Side-chain swaps in a minibinder against a Pricia protein

The target is a carboxypeptidase-like regulatory domain-containing protein from Pricia: MKTVFLFVSLMLSMAAAAQSYGSVSGTIIDMEMNGEPLLFANIELKGAQKSAQTNLNGNFEIAEVDPGTYILAISFPGYETLEMPVKIEQNKRVSVQRELNAKSIDIGAALQAEGISKRQISGLVSSSSR

The starting binder is a 75-residue design with three helices: NHLTRRERRFARSILSLLQGIKIYKEMKEKGEDEKEIKEIFNQTKEFFERIKKEFGEFLSEEFIEEKDKFFEENQ

Co-folded model of the target and the binder:
């Protein structure tokens, strides 16, 4: 009796610790660059307080998300932020592929906002064009 | 905008590099997982090496030295 009770109690504790999460993963591409991967885009899953960044292949993953409906926000400096709803279900991975579009860009202003002076990028606008 | 396609690729590549460095610095400040910090660092460094190879003619020697020093000192 007591040995069986202890075993059952341990099994219940293990079951309670096994949360059924979902995840979201995907690829972000750069529409200005003919669908090349967009590296280091910021991915935020609003409502879950989780975030990720895209890697060298433009891929990201946000794991261990409680089931629910969230807003996936995708941002990158100089690009329009994209927001979309995603539904996370237990034991499932939502897969997305989305495109980001550049704003009308003043490249100098975008680089300056990121702390790069014009002397550091001496050829940016045109040494080869002139 | 009168930038060539190649100039736009270069500008976007620089923004990506700066974003990688920013993410690395922010993760360090927040005390995030060391394995994740190292992964971001290595990916950012690899990307900088690709920029030097593909767009080296657009980079000043000052810029290259500054970024090389950053990656050396934080390795």

The site combines an acidic patch, target D30 and E36, with a broad hydrophobic surface that includes target L39, F40, L56, F76 and L111. The binder's first helix spans both, its second lies against target F40 and L56, and its third reaches target R119 and Q120. Every structure and binding outcome here is a computed prediction, not a measurement.

Each mutant is made from the parent, meaning the best design so far, and its swaps carry forward only if it beats that parent.

The first mutant combines E7Y and L18V in helix 1 with R50Y in helix 2, and the modelled interface holds level. The shorter valine keeps leucine's contact with target I116 and adds target E114. Position 7 trades a glancing touch on target L124 for one on I121, while position 50 gives up its faint contact with target L56. The starting design remains the parent.

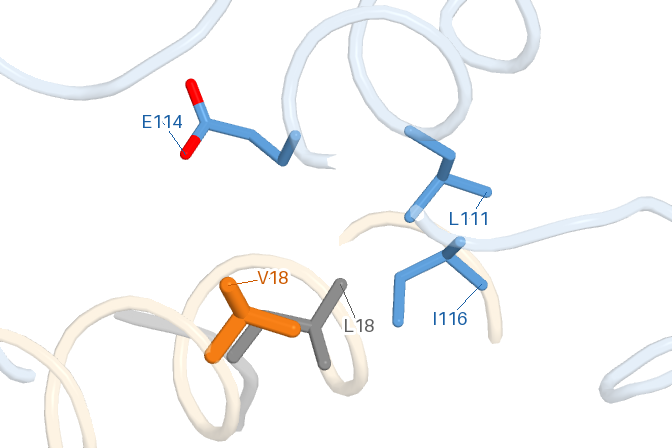
L18V beside target L111, E114 and I116, with the old side chain in gray, the new one in orange and target residues in blue. Throughout, dashed lines are the polar contacts of just the one model drawn; a bond that most other predictions lack is treated as absent in the text.

F58W, in the loop after helix 2, leaves the design about as likely to bind, by the model. Phenylalanine only skims target residues 121 to 124, whereas tryptophan rests on target G123 and forms a backbone-to-backbone hydrogen bond with S122. These closer contacts bring no evident advantage.

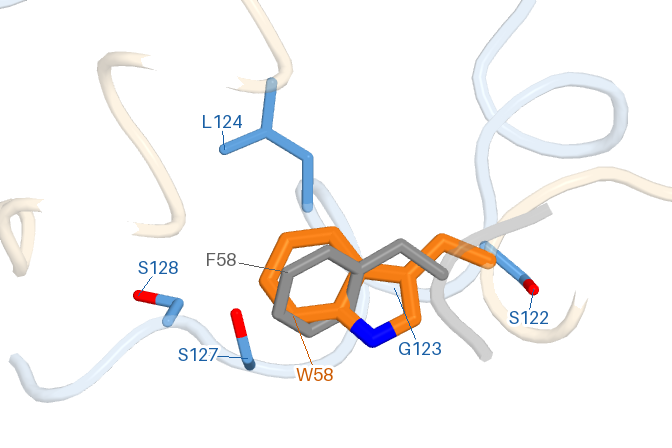
F58W with target S122, G123 and L124.

With E46M in helix 2, the modelled interface is essentially unchanged. Methionine lies against target L56 just as glutamate does, which suggests that the contact has no need of the charge.

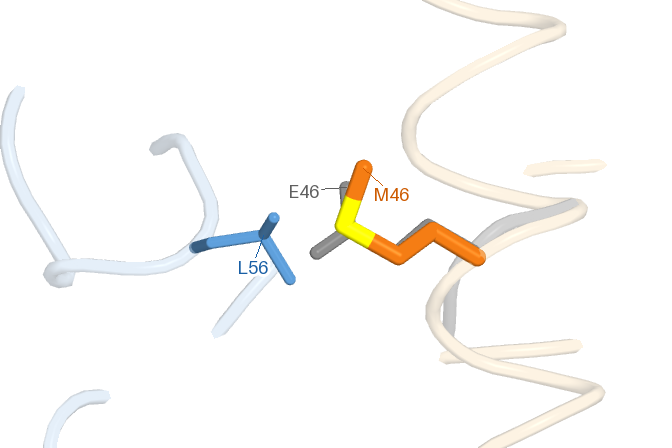
E46M next to target L56.

A11Y, in helix 1, makes little difference to predicted binding. Alanine grazes target I107 and L124, and the much larger tyrosine settles against I107. There is apparently room for a ring here, but no reward for it.

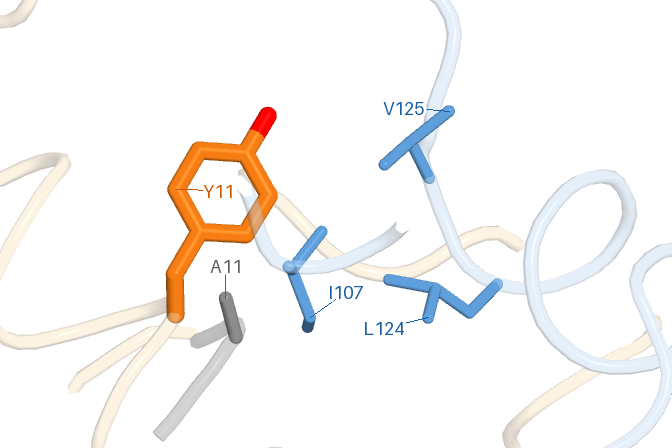
A11Y among target I107, L124 and V125.

E46L returns to helix 2, and the modelled interface neither improves nor deteriorates. Leucine also leans on target L56, and elsewhere binder R8 gains a salt bridge to target E32. Since glutamate, methionine and leucine serve equally, a short stretch of hydrocarbon may be all that this contact uses.

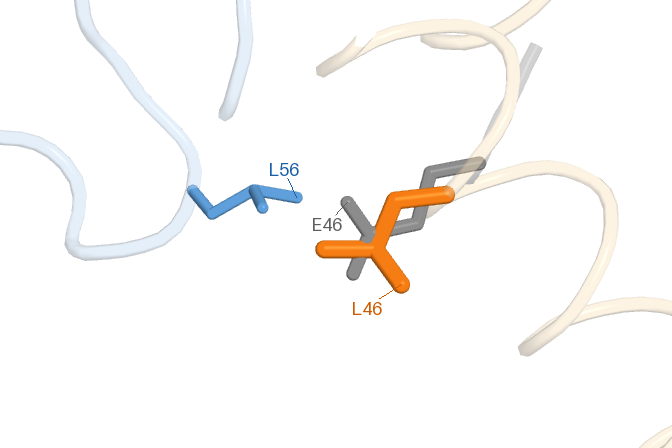
E46L next to target L56.

T44F, also in helix 2, makes the design less likely to bind, by the model. Threonine and phenylalanine each contact target F40, and the mutant even adds contacts from binder R8 to target E32 and from binder R12 to target M33. The contacts do not explain the setback, though the ring may be too bulky for this spot.

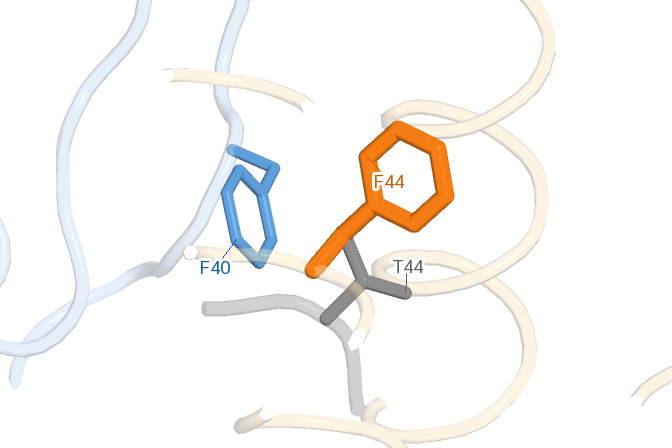
T44F against target F40.

When helix 1 takes G20R, the modelled interface deteriorates sharply. Glycine sits just within reach of target F40, and with arginine there the binder can no longer be placed with confidence. Glycine has no side chain, so a plausible reading is that the helix passes too close to this hydrophobic surface to fit a long, charged one.

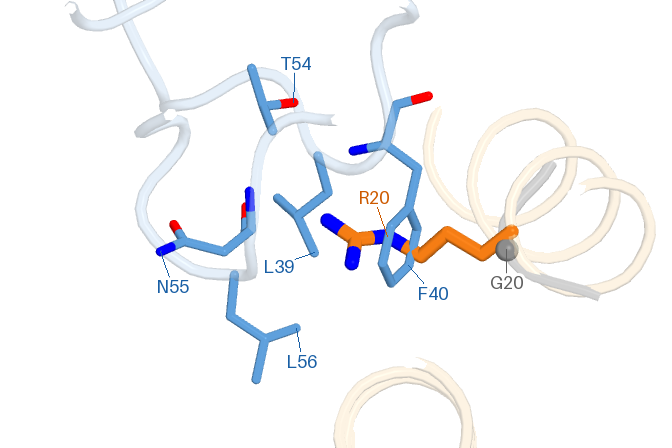
G20R laid onto the parent's pose, near target L39, F40, N55 and L56.

The next mutant carries F10L and L15E in helix 1 with E66V in helix 3, and by the model it is far less likely to bind. Binder L15 nestles among target F76, A110 and L111, where glutamate finds no lasting contact. Position 10 keeps target I121 but loses L124, and position 66 loses its hydrogen bond to target Q120. The whole binder shifts, taking its L18 off target I116 and its F63 off target Q120. A charge facing a hydrophobic patch is the natural suspect, although the swaps cannot be judged separately.

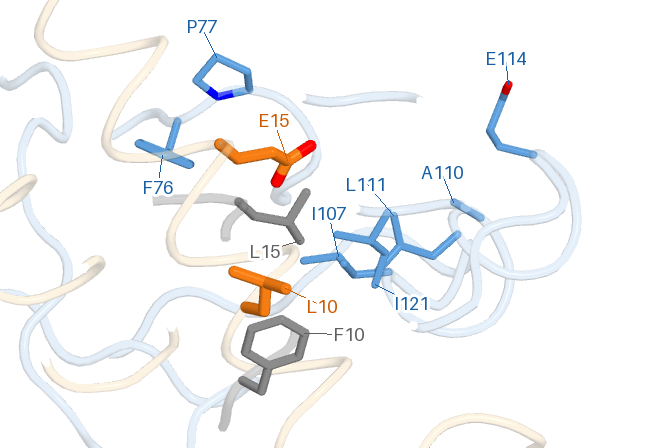
L15E and F10L with target F76, A110, L111 and I121.

R12H, in helix 1, causes the modelled interface to deteriorate. Arginine forms salt bridges with target D30 and E36 and lies against Y79. Histidine, shorter and mostly neutral, keeps target Y79 and hydrogen-bonds to it, but lets go of the acids. The acidic patch seems to want arginine's reach and charge, and a new salt bridge from binder R8 to target E32 does not compensate.

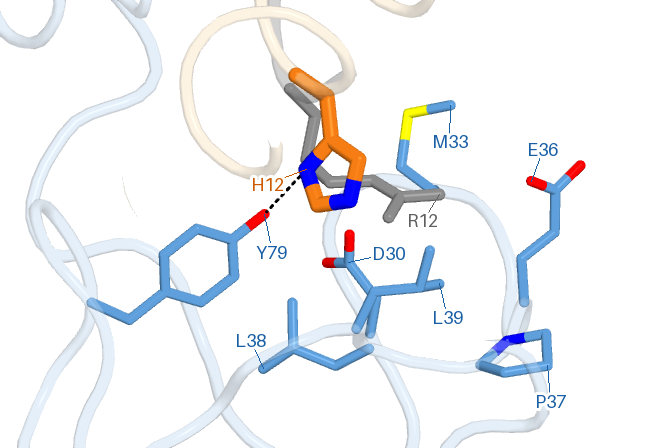
R12H facing target D30, E36 and Y79.

E7M lowers the predicted likelihood of binding. Glutamate only brushes target L124, and methionine holds no consistent contact at all. Over in helix 3, binder F63 comes away from target Q120. The local change is too small to account for the result, so the effect may be indirect.

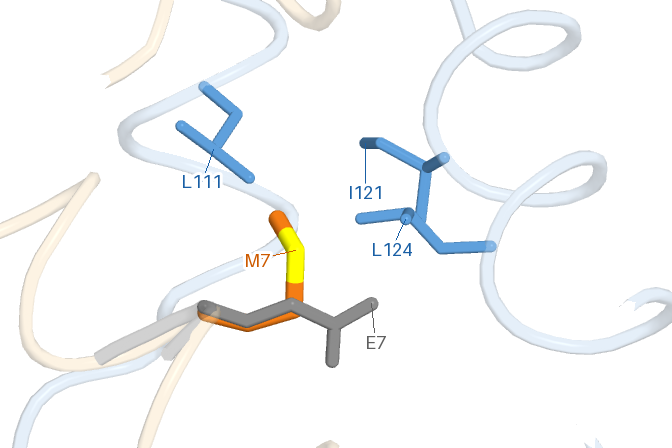
E7M near target L111, I121 and L124, with the parent laid onto the mutant's pose.

R5Y and Q19N in helix 1 come together with F58L in the loop, and the modelled interface improves. Where R5 hardly reaches target M33 and N34, tyrosine lies on M33 and hydrogen-bonds to target E36. Binder Q19 simply rests against target F40, F76 and P77, but asparagine, one carbon shorter, keeps P77 and hydrogen-bonds to target N42 and the backbone of F40. Binder L58 settles on target G123.

Elsewhere, binder R8 gains target M33, and binder F47 gains target F40 as binder I23 leaves it. Better-placed polar groups may explain the improvement, but no swap can claim it alone. This mutant becomes the parent.

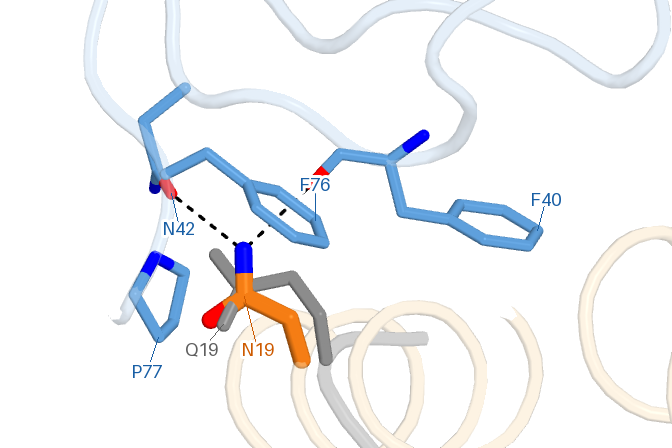
Q19N with target F40, N42, F76 and P77.

Adding Y5Q, F10L and Q43N gives a design that is less likely to bind, by the model. Glutamine at 5 loses tyrosine's hold on target M33 and E36, and leucine at 10 again keeps only target I121. In helix 2, asparagine at 43 still touches target F40 and L56, but loses N55 and the hydrogen bond to the L56 backbone. The same shortening that makes hydrogen bonds at 19 breaks one here, though its share of the outcome is unknown.

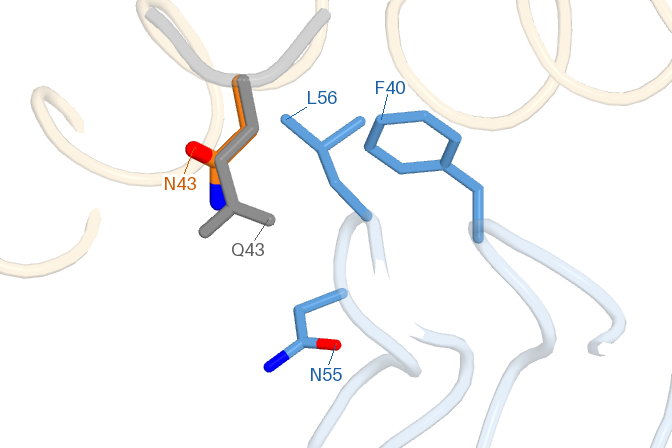
Q43N beside target F40, N55 and L56.

With F10N alone, the modelled interface improves. Phenylalanine lies against target I121 and L124, while asparagine scarcely meets L124, so the local contact actually shrinks. The gains appear elsewhere: binder R12 reaches target F76, binder F55 meets target L124, and binder K22 forms a salt bridge with target E114. Removing the ring may let this stretch of the target settle differently around the binder. F10N joins the parent.

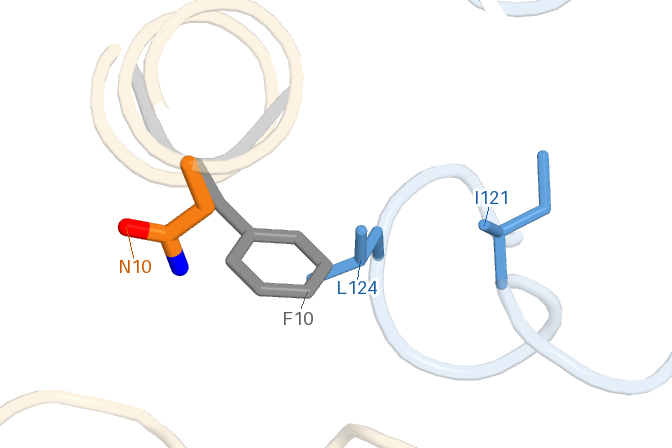
F10N with target I121 and L124.

R8A, in helix 1, leaves the design much less likely to bind, by the model. Arginine lies along target M33, which alanine can only graze, and the bridge from binder K22 to target E114 disappears. Arginine's long hydrocarbon stem probably serves as a packing surface and may steady the helix on the target, though the penalty is large for the contacts lost.

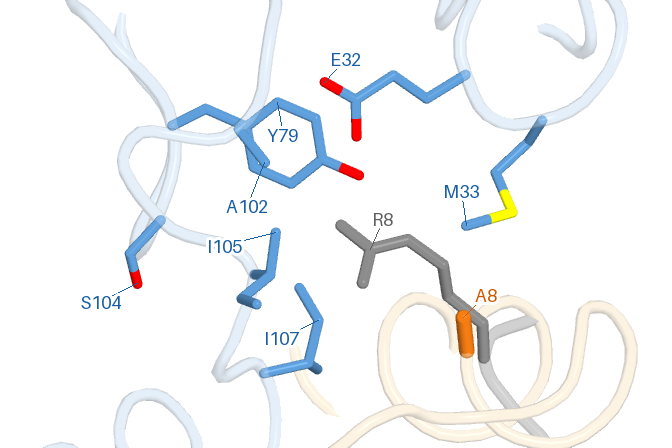
R8A amid target E32, M33, Y79 and I107.

The modelled interface deteriorates with L15V. In this parent, leucine contacts target F76, I107, A110 and L111. Valine exchanges target A110 for P77, and binder K22 again parts from target E114. Being hydrophobic is apparently not enough: leucine reaches further and suits a helix better than valine, which branches close to the backbone.

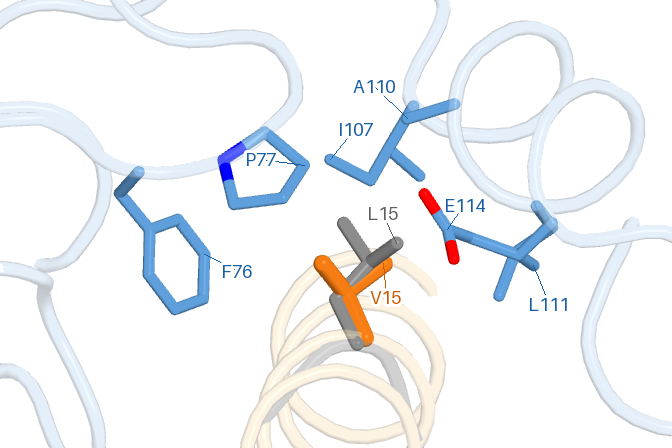
L15V among target F76, P77, I107, A110 and L111.

A11G leaves predicted binding about where it is. Alanine now rests on target I107, and glycine makes only light contact with target I107, L111 and L124. Together with the tyrosine tried on the earlier parent, this suggests that position 11 tolerates a wide range of sizes. The parent keeps alanine.

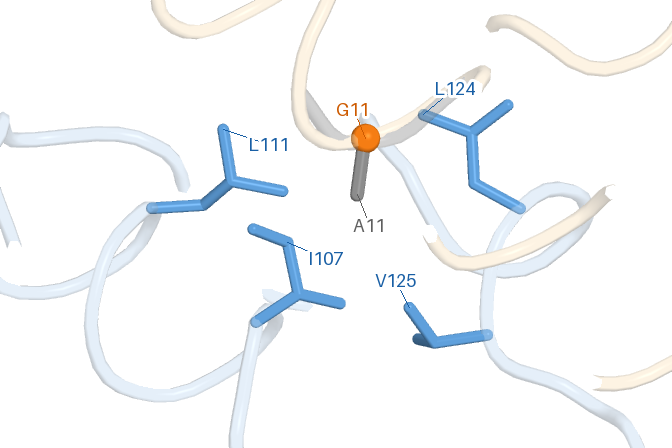
A11G near target I107, L111 and L124.

L3Q and S60A, both in loops, are combined with F63Y in helix 3, and the modelled interface deteriorates. Glutamine loses leucine's hydrophobic contact with target V125. Alanine at 60 stays on target Q120 and adds a backbone hydrogen bond to it, while tyrosine at 63 keeps phenylalanine's contacts with target I116 and Q120. Binder A11 gains target L111, but binder K22 loses target E114. The losses at positions 3 and 22 may outweigh the gains, though no single swap can be blamed.

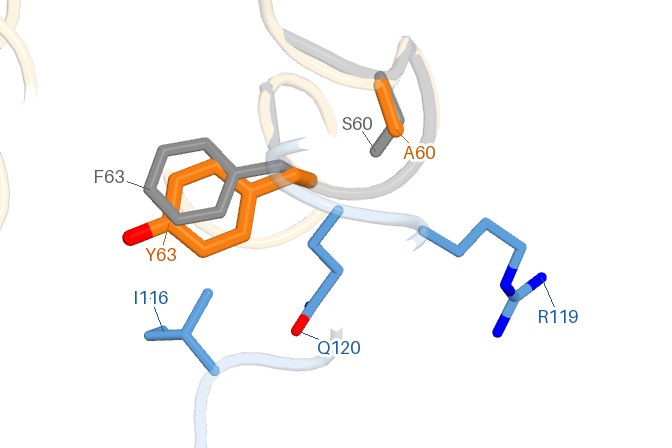
F63Y and S60A with target I116, R119 and Q120.

N1S, at the binder's amino terminus, has no appreciable effect on the modelled interface. Neither asparagine nor serine stays in contact with the target, and the swap is not kept.

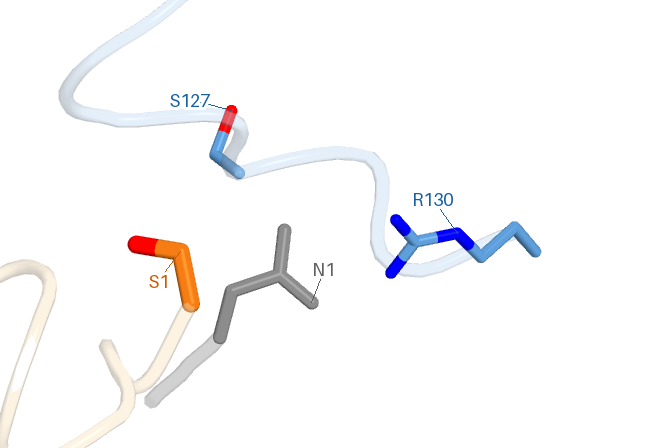
N1S with target S127 and R130.

The best design overall therefore carries R5Y, F10N, Q19N and F58L. By the model it is far more likely to bind than the starting design, and its interface is predicted with confidence.

Its sequence is: NHLTYRERRNARSILSLLNGIKIYKEMKEKGEDEKEIKEIFNQTKEFFERIKKEFGELLSEEFIEEKDKFFEENQ

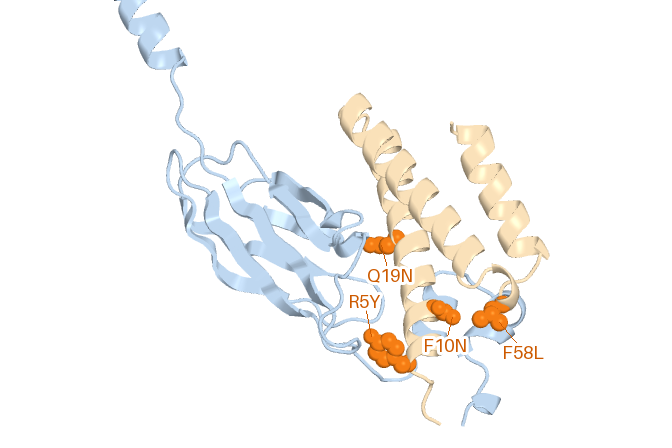
The whole final complex, with the target in pale blue, the binder in pale orange and the side chains from R5Y, F10N, Q19N and F58L as orange spheres.

The predictions favor a binder whose first helix matches the target's changing chemistry along its length. The best-supported choices are a long arginine at 8 against target M33, another at 12 for target D30 and E36, leucine at 15 in the hydrophobic patch around target F76 and L111, and glycine at 20 beside target F40. At 10, small polar asparagine is preferred to phenylalanine. Lysine at 22 also looks useful, since its bridge to target E114 appears with that improvement and vanishes in each later setback.

Tyrosine at 5, hydrogen-bonding asparagine at 19 and leucine at 58 are favored as a set. Leucine at 3 and glutamine at 43 seem worth keeping, although the evidence comes only from combined swaps, and binder F47 and F63 supply aromatic packing in the other helices. Positions 1, 11 and 46 accept the alternatives tried. The predictions argue against shortening 8, 12 or 15, against arginine at 20, phenylalanine at 44 or methionine at 7, and probably against a charge at 15.